# A nanobody against a Chloroflexota response regulator

The target was a response regulator from Chloroflexota, possibly a single domain of the protein.

Target sequence: MNQRLQILSIEDDPEMSGLIQLIFERLGHRVIGAKRGEFGLEFIKSLQPDILLLDIMLPDINGWEIYRQMKEDEDLADIPVIIVSARSQARDAAAGLKVVGNDQYVEKPFDVQKLVGAVDRVLEAVA

Starting nanobody: QVQLQESGGGLVQAGGSLRLSCAASERISSSDTMGWFRQGPGKEREFAAAIIWSDGFTYYADSVKGRFTISRDNDKNTVYLQMNSLKPDDTAVYYCAAIRSSYGYLSPADDDYGYWGQGTQVTVSS

Structure prediction before any mutation:
Amino acid sequence: MNQRLQILSIEDDPEMSGLIQLIFERLGHRVIGAKRGEFGLEFIKSLQPDILLLDIMLPDINGWEIYRQMKEDEDLADIPVIIVSARSQARDAAAGLKVVGNDQYVEKPFDVQKLVGAVDRVLEAVA
Amino acid sequence: QVQLQESGGGLVQAGGSLRLSCAASERISSSDTMGWFRQGPGKEREFAAAIIWSDGFTYYADSVKGRFTISRDNDKNTVYLQMNSLKPDDTAVYYCAAIRSSYGYLSPADDDYGYWGQGTQVTVSS
Repeated sequence: MNQRLQILSIEDDPEMSGLIQLIFERLGHRVIGAKRGEFGLEFIKSLQPDILLLDIMLPDINGWEIYRQMKEDEDLADIPVIIVSARSQARDAAAGLKVVGNDQYVEKPFDVQKLVGAVDRVLEAVA
Repeated sequence: QVQLQESGGGLVQAGGSLRLSCAASERISSSDTMGWFRQGPGKEREFAAAIIWSDGFTYYADSVKGRFTISRDNDKNTVYLQMNSLKPDDTAVYYCAAIRSSYGYLSPADDDYGYWGQGTQVTVSS
């Protein structure tokens, strides 16, 4: 991967935010962090990230609501999203909460290879 | 510890312009975020604008968007707030603030900023 990407990470845990930044900046990418979901959609609109990493278990707002609203907005819907969550993907899907298109769901805890692999998958679909 | 010093405040008529400066006592690193907040009479402190130092990404409160411009001069370790089309409601003490972090971190919430200037008064007369 030779292109420097702009990655927005909406994550309230500073240790997780630091880990995400370490992983992707070592790969040559730029990570911009945000820890409050209440500003998430406006940040997505303003930054227009190449990839969004979205923790759905934010303390202030339901991250699935952020995801739904961005996918309903034609200017934002094509932004690749990786959901990062301590909840089970299977349990969310049973409740009708699932990613669309080529977006990815990564369960916490994850190893580095799982997260980088999810990013590679969304980039291959876009490329 | 980084120290922040605002300057450029003053009295200006409605519709006028004013430029604020905030000098930092230490080099602002690529992962730092600089912001401007303001507190009007009898009001709570509110976010106005922020800039992420490395890539110059800017973010504005709706109340100032289109009228205010945040910018930086890396060589002078200084962040600016250009304020145009000023209104009486813009009357406030304006504070420069910083997030010093190992990663680029954007926030309009004042609790996220660990370093603050002493403030500069802007008064907009009608």

All structures and binding verdicts here came from computation, not experiment. Residues are numbered sequentially along each chain, without an antibody numbering scheme.

In the starting model, CDR3 ran along a target strand, with the backbones of G104 and L106 hydrogen-bonded to target G33. Binder Y103 lay against the helix bearing S17 and Q21, P108 rested on target F39 and F43, and D112 formed salt bridges with target K35 and R36. From CDR2, I52, F57 and Y59 covered target I32, L47 and F43, while S54 and D55 engaged target R30.

A script chose the replacements, and each trial was built on and compared with the best design so far, called the incumbent.

## CDR3 along the target strand

Trial 1 made S107I, at a serine that only grazed target F43. Introduced into the binder, it gave a predicted affinity that was severely compromised. No reliable pose emerged, and the serine's sparse contacts did not explain why. A bulky, branched side chain may have disturbed the loop beside L106.

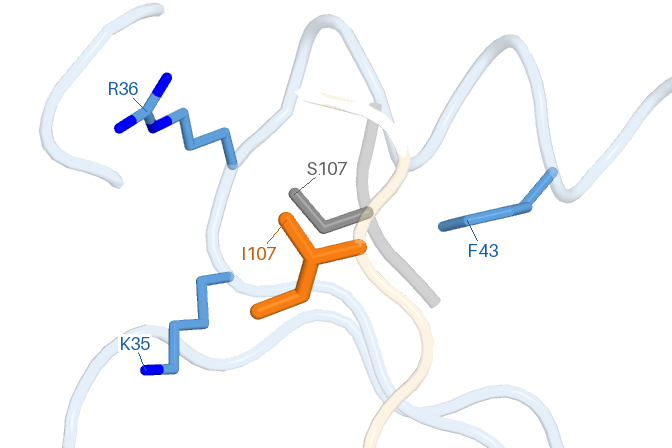
S107I near target K35, R36 and F43, with the old side chain gray, the new one orange and target residues blue. Each close-up shows one of several predicted models, with close polar atoms joined by dashes; the text goes by what most predictions agree on, which may be fewer bonds.

Trial 2 made G104V, where the glycine backbone bonded to target G33. The prediction was a better binder, and it became the incumbent. V104 kept that bond and added one from its backbone to target Q21. Valine favors extended conformations, so it plausibly steadied a segment that glycine had left flexible.

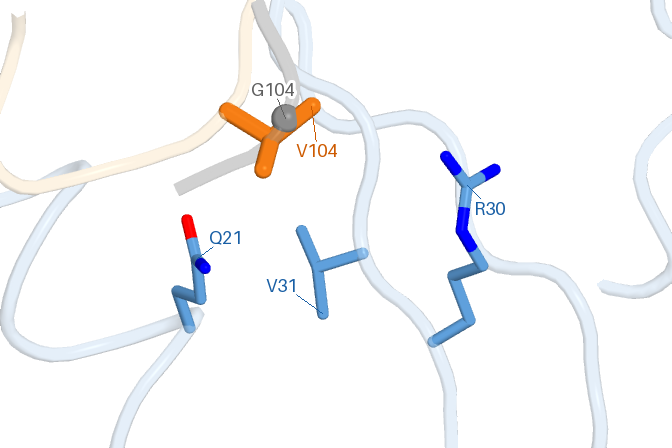
G104V with target Q21, R30 and V31.

## CDR2 beside target R30

Trial 3 made S54R, at a serine that by now scarcely reached target R30. Predicted affinity improved over the incumbent, and R54 was carried forward with V104. The arginine formed a salt bridge with target E25, hydrogen-bonded to the V31 backbone and lay against R30. Its longer reach apparently outweighed both the nearby like charge and the loss of binder D55's salt bridge to R30.

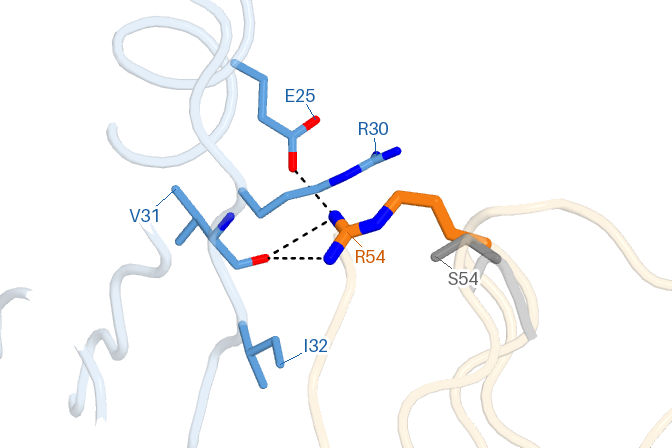
S54R with target E25, R30, V31 and I32.

## The central strand and its flanking helices

Trial 4 made Y105F. The tyrosine lay over target G33 and K35 and hydrogen-bonded to K35. The replacement gave a modelled affinity that was essentially conserved, so the incumbent stayed. F105 kept the packing without the hydrogen bond, suggesting that the hydroxyl contributed little.

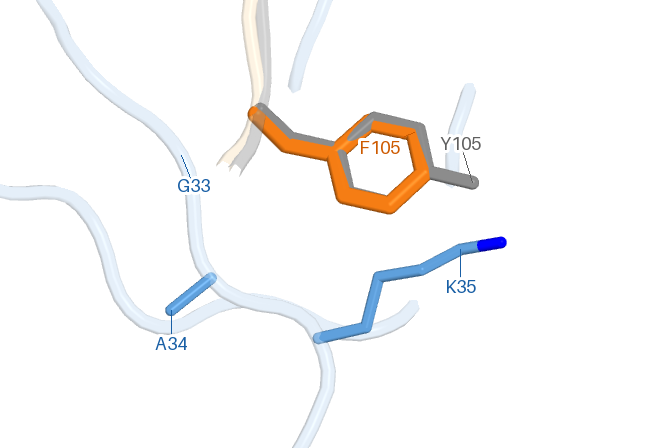
Y105F with target G33, A34 and K35.

Trial 5 combined D55W+Y59M+Y103H+P108E. D55 had no stable contact, Y59 touched target E42, F43 and S46, Y103 covered P14, S17, G18 and Q21, and P108 sat on F39 and F43. The result was a far worse predicted binder, with no dependable pose. Glutamate against two phenylalanines was chemically unpromising, but no single replacement could be blamed.

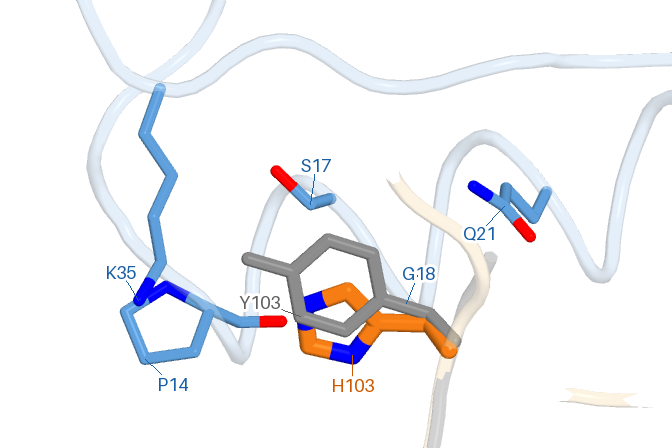
Y103H, laid onto the incumbent's pose, with target P14, S17, G18, Q21 and K35.

Trial 6 combined I52R+R54S+S107T+A109F. The old residues contacted, respectively, target I32, the E25/R30/V31 patch, F43 (faintly) and F39. Computed affinity declined steeply, and the complex could not be modelled with confidence. The set undid the earlier gain at 54 and put a charge beside nonpolar I32, either of which may have contributed.

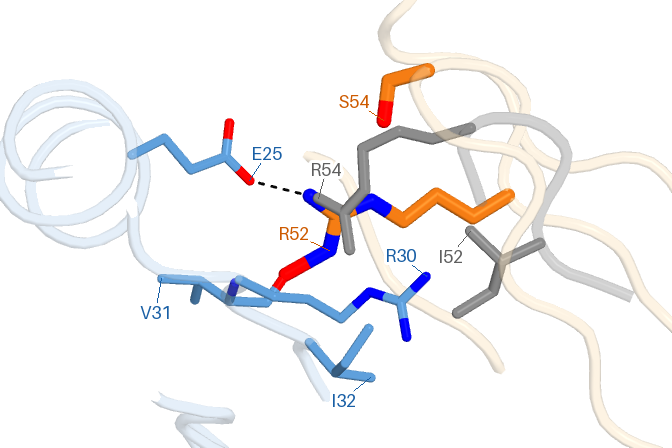
I52R+R54S with target E25, R30, V31 and I32.

Trial 7 combined R54M+Y103N+Y105S+D112E. R54 and D112 had salt bridges to target E25 and R36, while the tyrosines covered the P14–Q21 helix and G33/K35. Together, the replacements left predicted affinity badly compromised. M54 retained only target R30, N103 only Q21, and S105 hardly met G33, while E112 shifted to K35. Binder F57 also left target I32. New salt bridges from binder D55 to R30 and D111 to R36 apparently could not offset these losses.

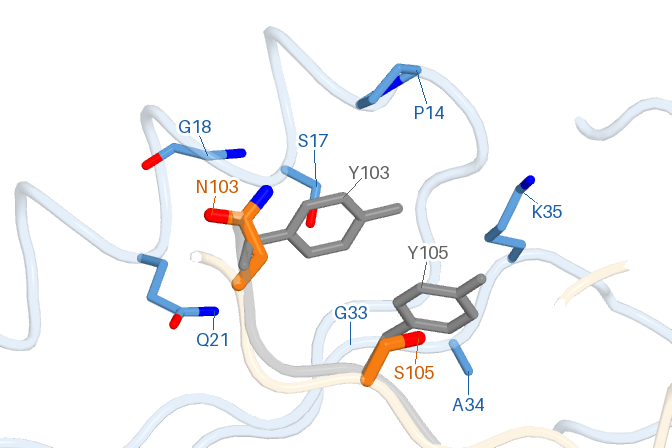
Y103N+Y105S with target P14, S17, G18, Q21, G33, A34 and K35.

Trial 8 combined D55Q+Y59V+V104Q+S107E. D55 lacked a steady partner, Y59 lay on target E42, F43 and S46, V104 bonded to Q21 and G33, and S107 brushed F43. The model indicated a much poorer binder and offered no credible pose. Losing the ring at 59 or the branching at 104 might have mattered, though neither was isolated.

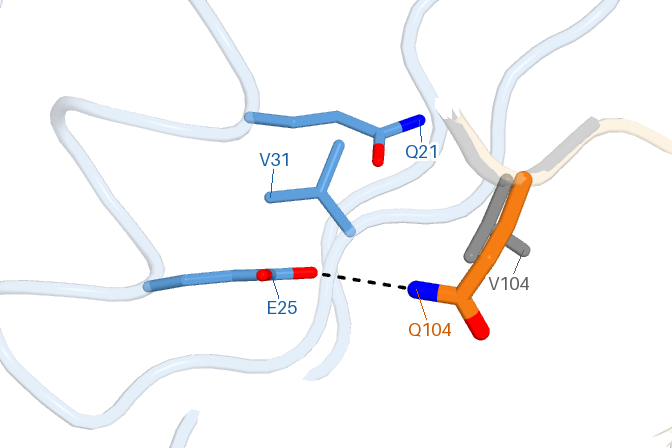
V104Q with target Q21, E25 and V31.

Trial 9 combined D55E+Y59F+Y105N+S107T. Y59 and Y105 had both packing and hydrogen bonds, the latter to target E42 and K35, whereas D55 and S107 touched little. Predicted affinity fell far below the incumbent's. E55 gained a salt bridge to target R30, but binder R54 lost its R30 packing and V31 bond. F59 kept its packing without the hydrogen bond, N105 touched only K35, and T107 still just grazed F43. Binder D111 gained a salt bridge to R36. As in trial 7, added ion pairs seemed poor compensation for lost contacts along the strand.

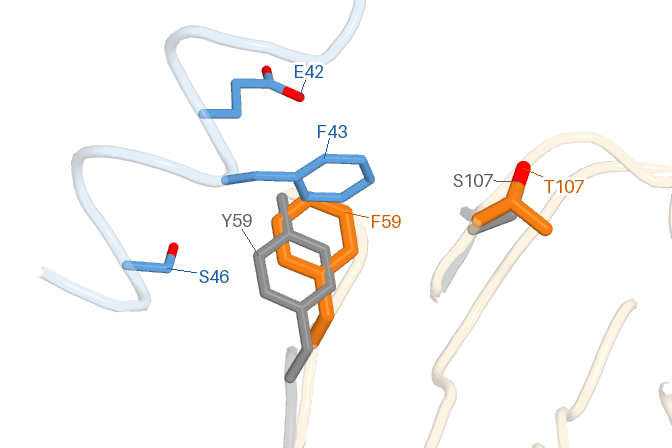
Y59F+S107T with target E42, F43 and S46.

## Target I32 and the P14–Q21 helix

Trial 10 made I52L, at a residue resting on target I32. It gave an expected affinity that was about the same, and the incumbent was retained. L52 still met I32, while binder D55 regained its salt bridge to target R30 and R54 stopped packing there. Either aliphatic shape seemed adequate.

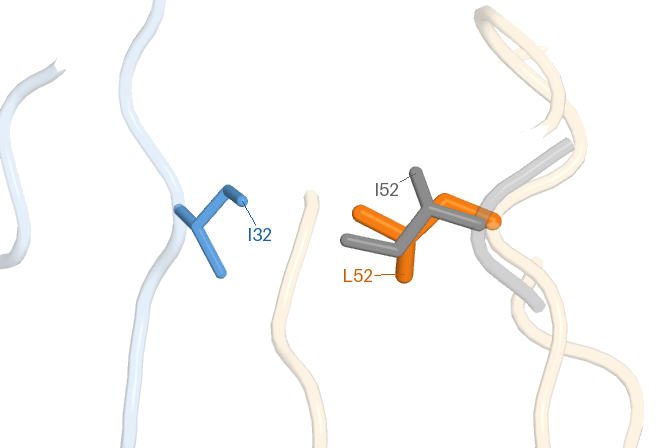
I52L with target I32.

Trial 11 made Y103K, replacing the ring spread over target P14, S17, G18 and Q21. The prediction was a much worse binder. K103 hydrogen-bonded to the P14 backbone and touched G18 and Q21, but it lost the packing on P14 and S17. Binder R54 also lost its bond to target V31. Glycine leaves a shallow spot on a helix, which a flat ring probably covered better than a flexible, charged chain.

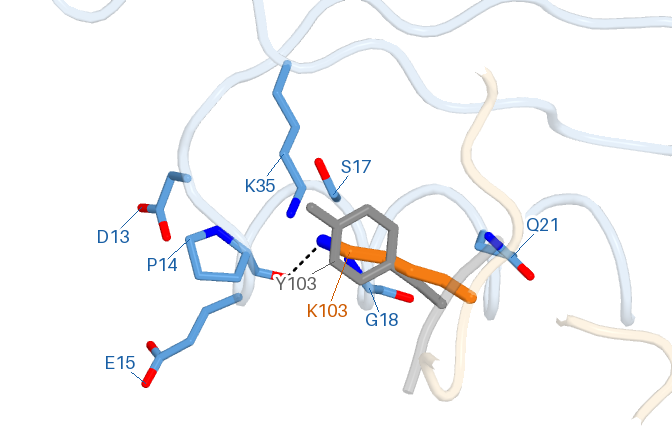
Y103K with target D13, P14, E15, S17, G18, Q21 and K35.

## The strand and the F39/F43 patch

Trial 12 combined V104I+Y105Q+P108Y+D112W. The old residues met, in turn, target Q21/G33, G33/K35, F39/F43 and R36. Computed affinity dropped sharply, and no trustworthy pose remained. Removing a ring and a salt bridge while adding bulk elsewhere left several possible causes.

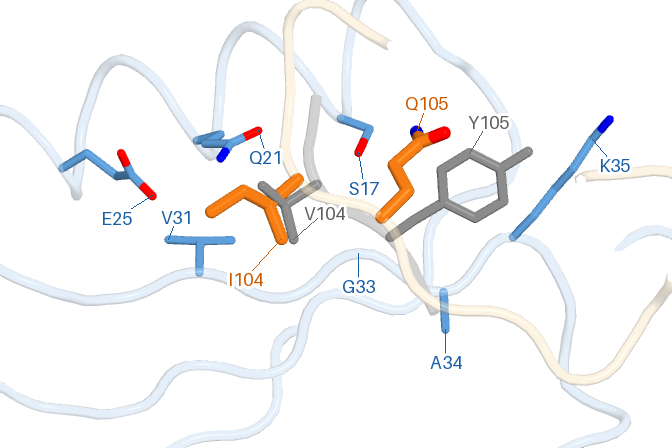
V104I+Y105Q with target S17, Q21, E25, V31, G33, A34 and K35.

Trial 13 combined I52V+V104I+Y105H+L106F. I52 touched target I32, V104 and L106 bonded to the G33 backbone while packing on Q21 and F43, and Y105 covered G33 and K35. These gave a predicted affinity that was compromised. The backbone bonds survived, I104 also reached target I32, and F106 stayed on F43. However, V52 barely reached I32 and H105 slid toward A34. Binder P108 lost F43 as F57 gained it, and D55 paired with R30. Intact strand pairing apparently did not suffice when the surrounding packing shifted.

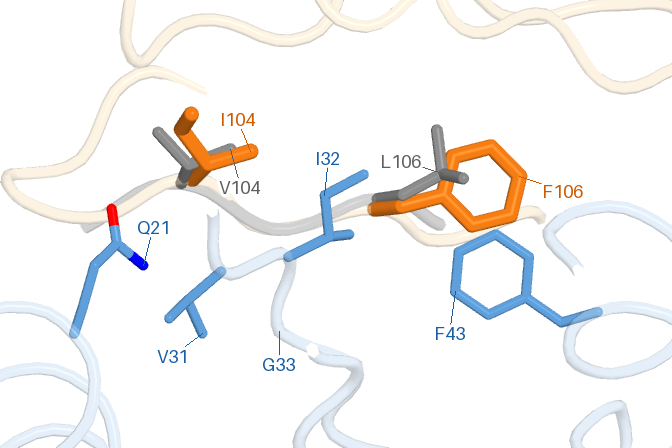
V104I+L106F with target Q21, V31, I32, G33 and F43.

Trial 14 combined S31F+V104G+S107T+A109Q. S31, in CDR1, had no lasting contact, V104 held target Q21 and G33, S107 skimmed F43, and A109 touched F39. The outcome was a far weaker predicted binder without a reliable pose. Reverting 104 surrendered an earlier gain, but the starting design had docked with glycine there, so the other replacements probably contributed.

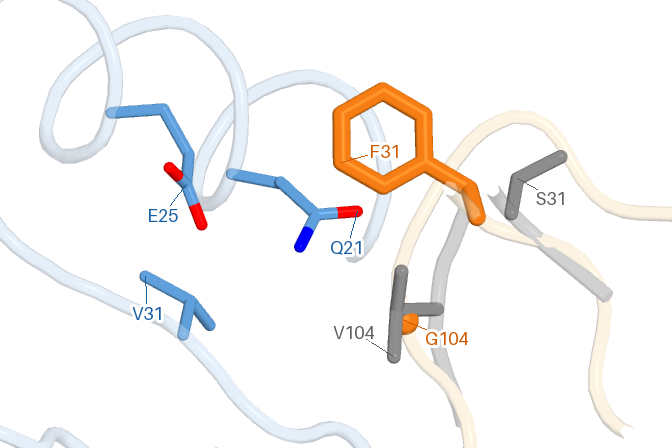
V104G+S31F with target Q21, E25 and V31.

Trial 15 combined I52L+F57I+Y105F+P108I. I52 lay on target I32, F57 on I32 and L47, Y105 on G33 and K35, and P108 on F39 and F43. Predicted affinity rose above the incumbent's, and all four were carried forward. L52, F105 and I108 kept the same packing partners, while I57 retained only I32. Because I52L and Y105F had each been neutral alone, the gain likely came from F57I, P108I or the combination. Isoleucine may have fitted the phenylalanine patch better than proline, but the contacts did not settle this.

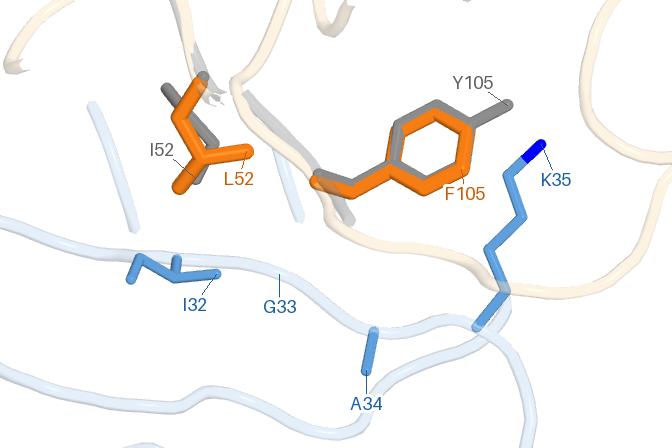
Y105F+I52L with target I32, G33, A34 and K35.

Trial 16 combined L52Y+Y59D+Y103L+L106E. L52 touched target I32, Y59 lay on F43 and S46, Y103 covered the P14–Q21 helix, and L106 bonded to G33 and packed on F43. The set gave a modelled affinity that was greatly compromised, with no convincing pose. Carboxylates beside F43 and the missing ring at 103 were plausible causes that could not be separated.

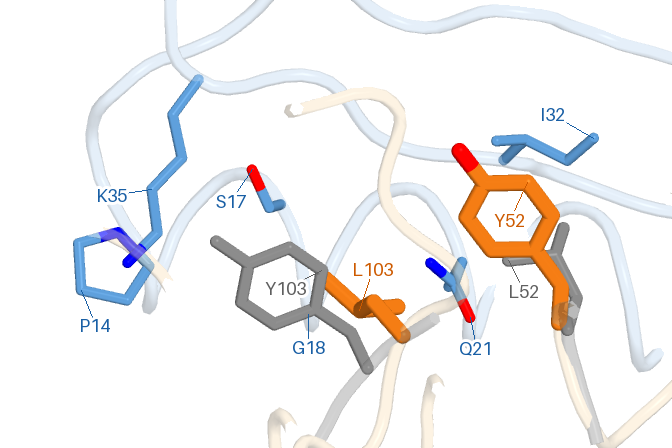
Y103L+L52Y, laid onto the incumbent's pose, with target P14, S17, G18, Q21, I32 and K35.

## What the target wants from a binder

The best design came from trial 15 and carried I52L+S54R+F57I+G104V+Y105F+P108I. It had a confidently modelled interface and was predicted to bind far better than the start.

Final nanobody: QVQLQESGGGLVQAGGSLRLSCAASERISSSDTMGWFRQGPGKEREFAAAILWRDGITYYADSVKGRFTISRDNDKNTVYLQMNSLKPDDTAVYYCAAIRSSYVFLSIADDDYGYWGQGTQVTVSS

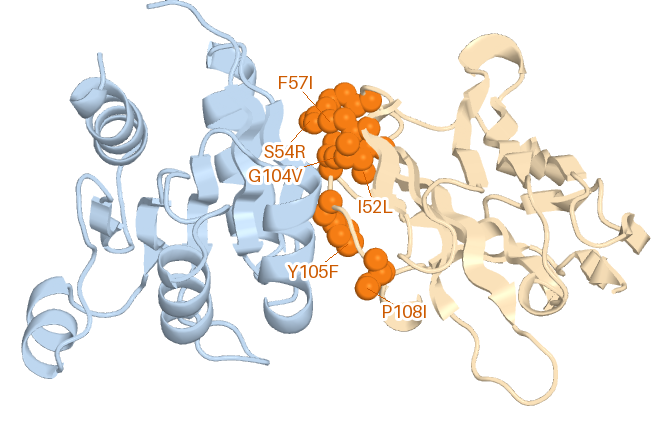
The final complex, with the target pale blue, the binder pale orange and side chains that differ from the start as orange spheres.

The predictions favored a CDR3 paired with target G33 through the backbones of binder 104 and 106, with valine preferred to glycine at 104. On either side of 104 they favored rings: tyrosine at 103 against the P14–Q21 helix, and tyrosine or phenylalanine at 105 over G33 and K35.

Target I32, F39 and F43 were best served by nonpolar surfaces, supplied by leucine or isoleucine at binder 52 together with I57, Y59, L106, I108 and A109. Useful charges sat at the edges. Binder R54 reached target E25, and the final model also paired D55 with R30 and D112 with R36, although the value of those two pairs was never isolated.

The predictions argued most directly against lysine at 103 and isoleucine at 107, where serine remained the safest choice. Evidence from combined replacements also cautioned against charges on the nonpolar patch, small polar residues at 105, and giving up packing for extra salt bridges.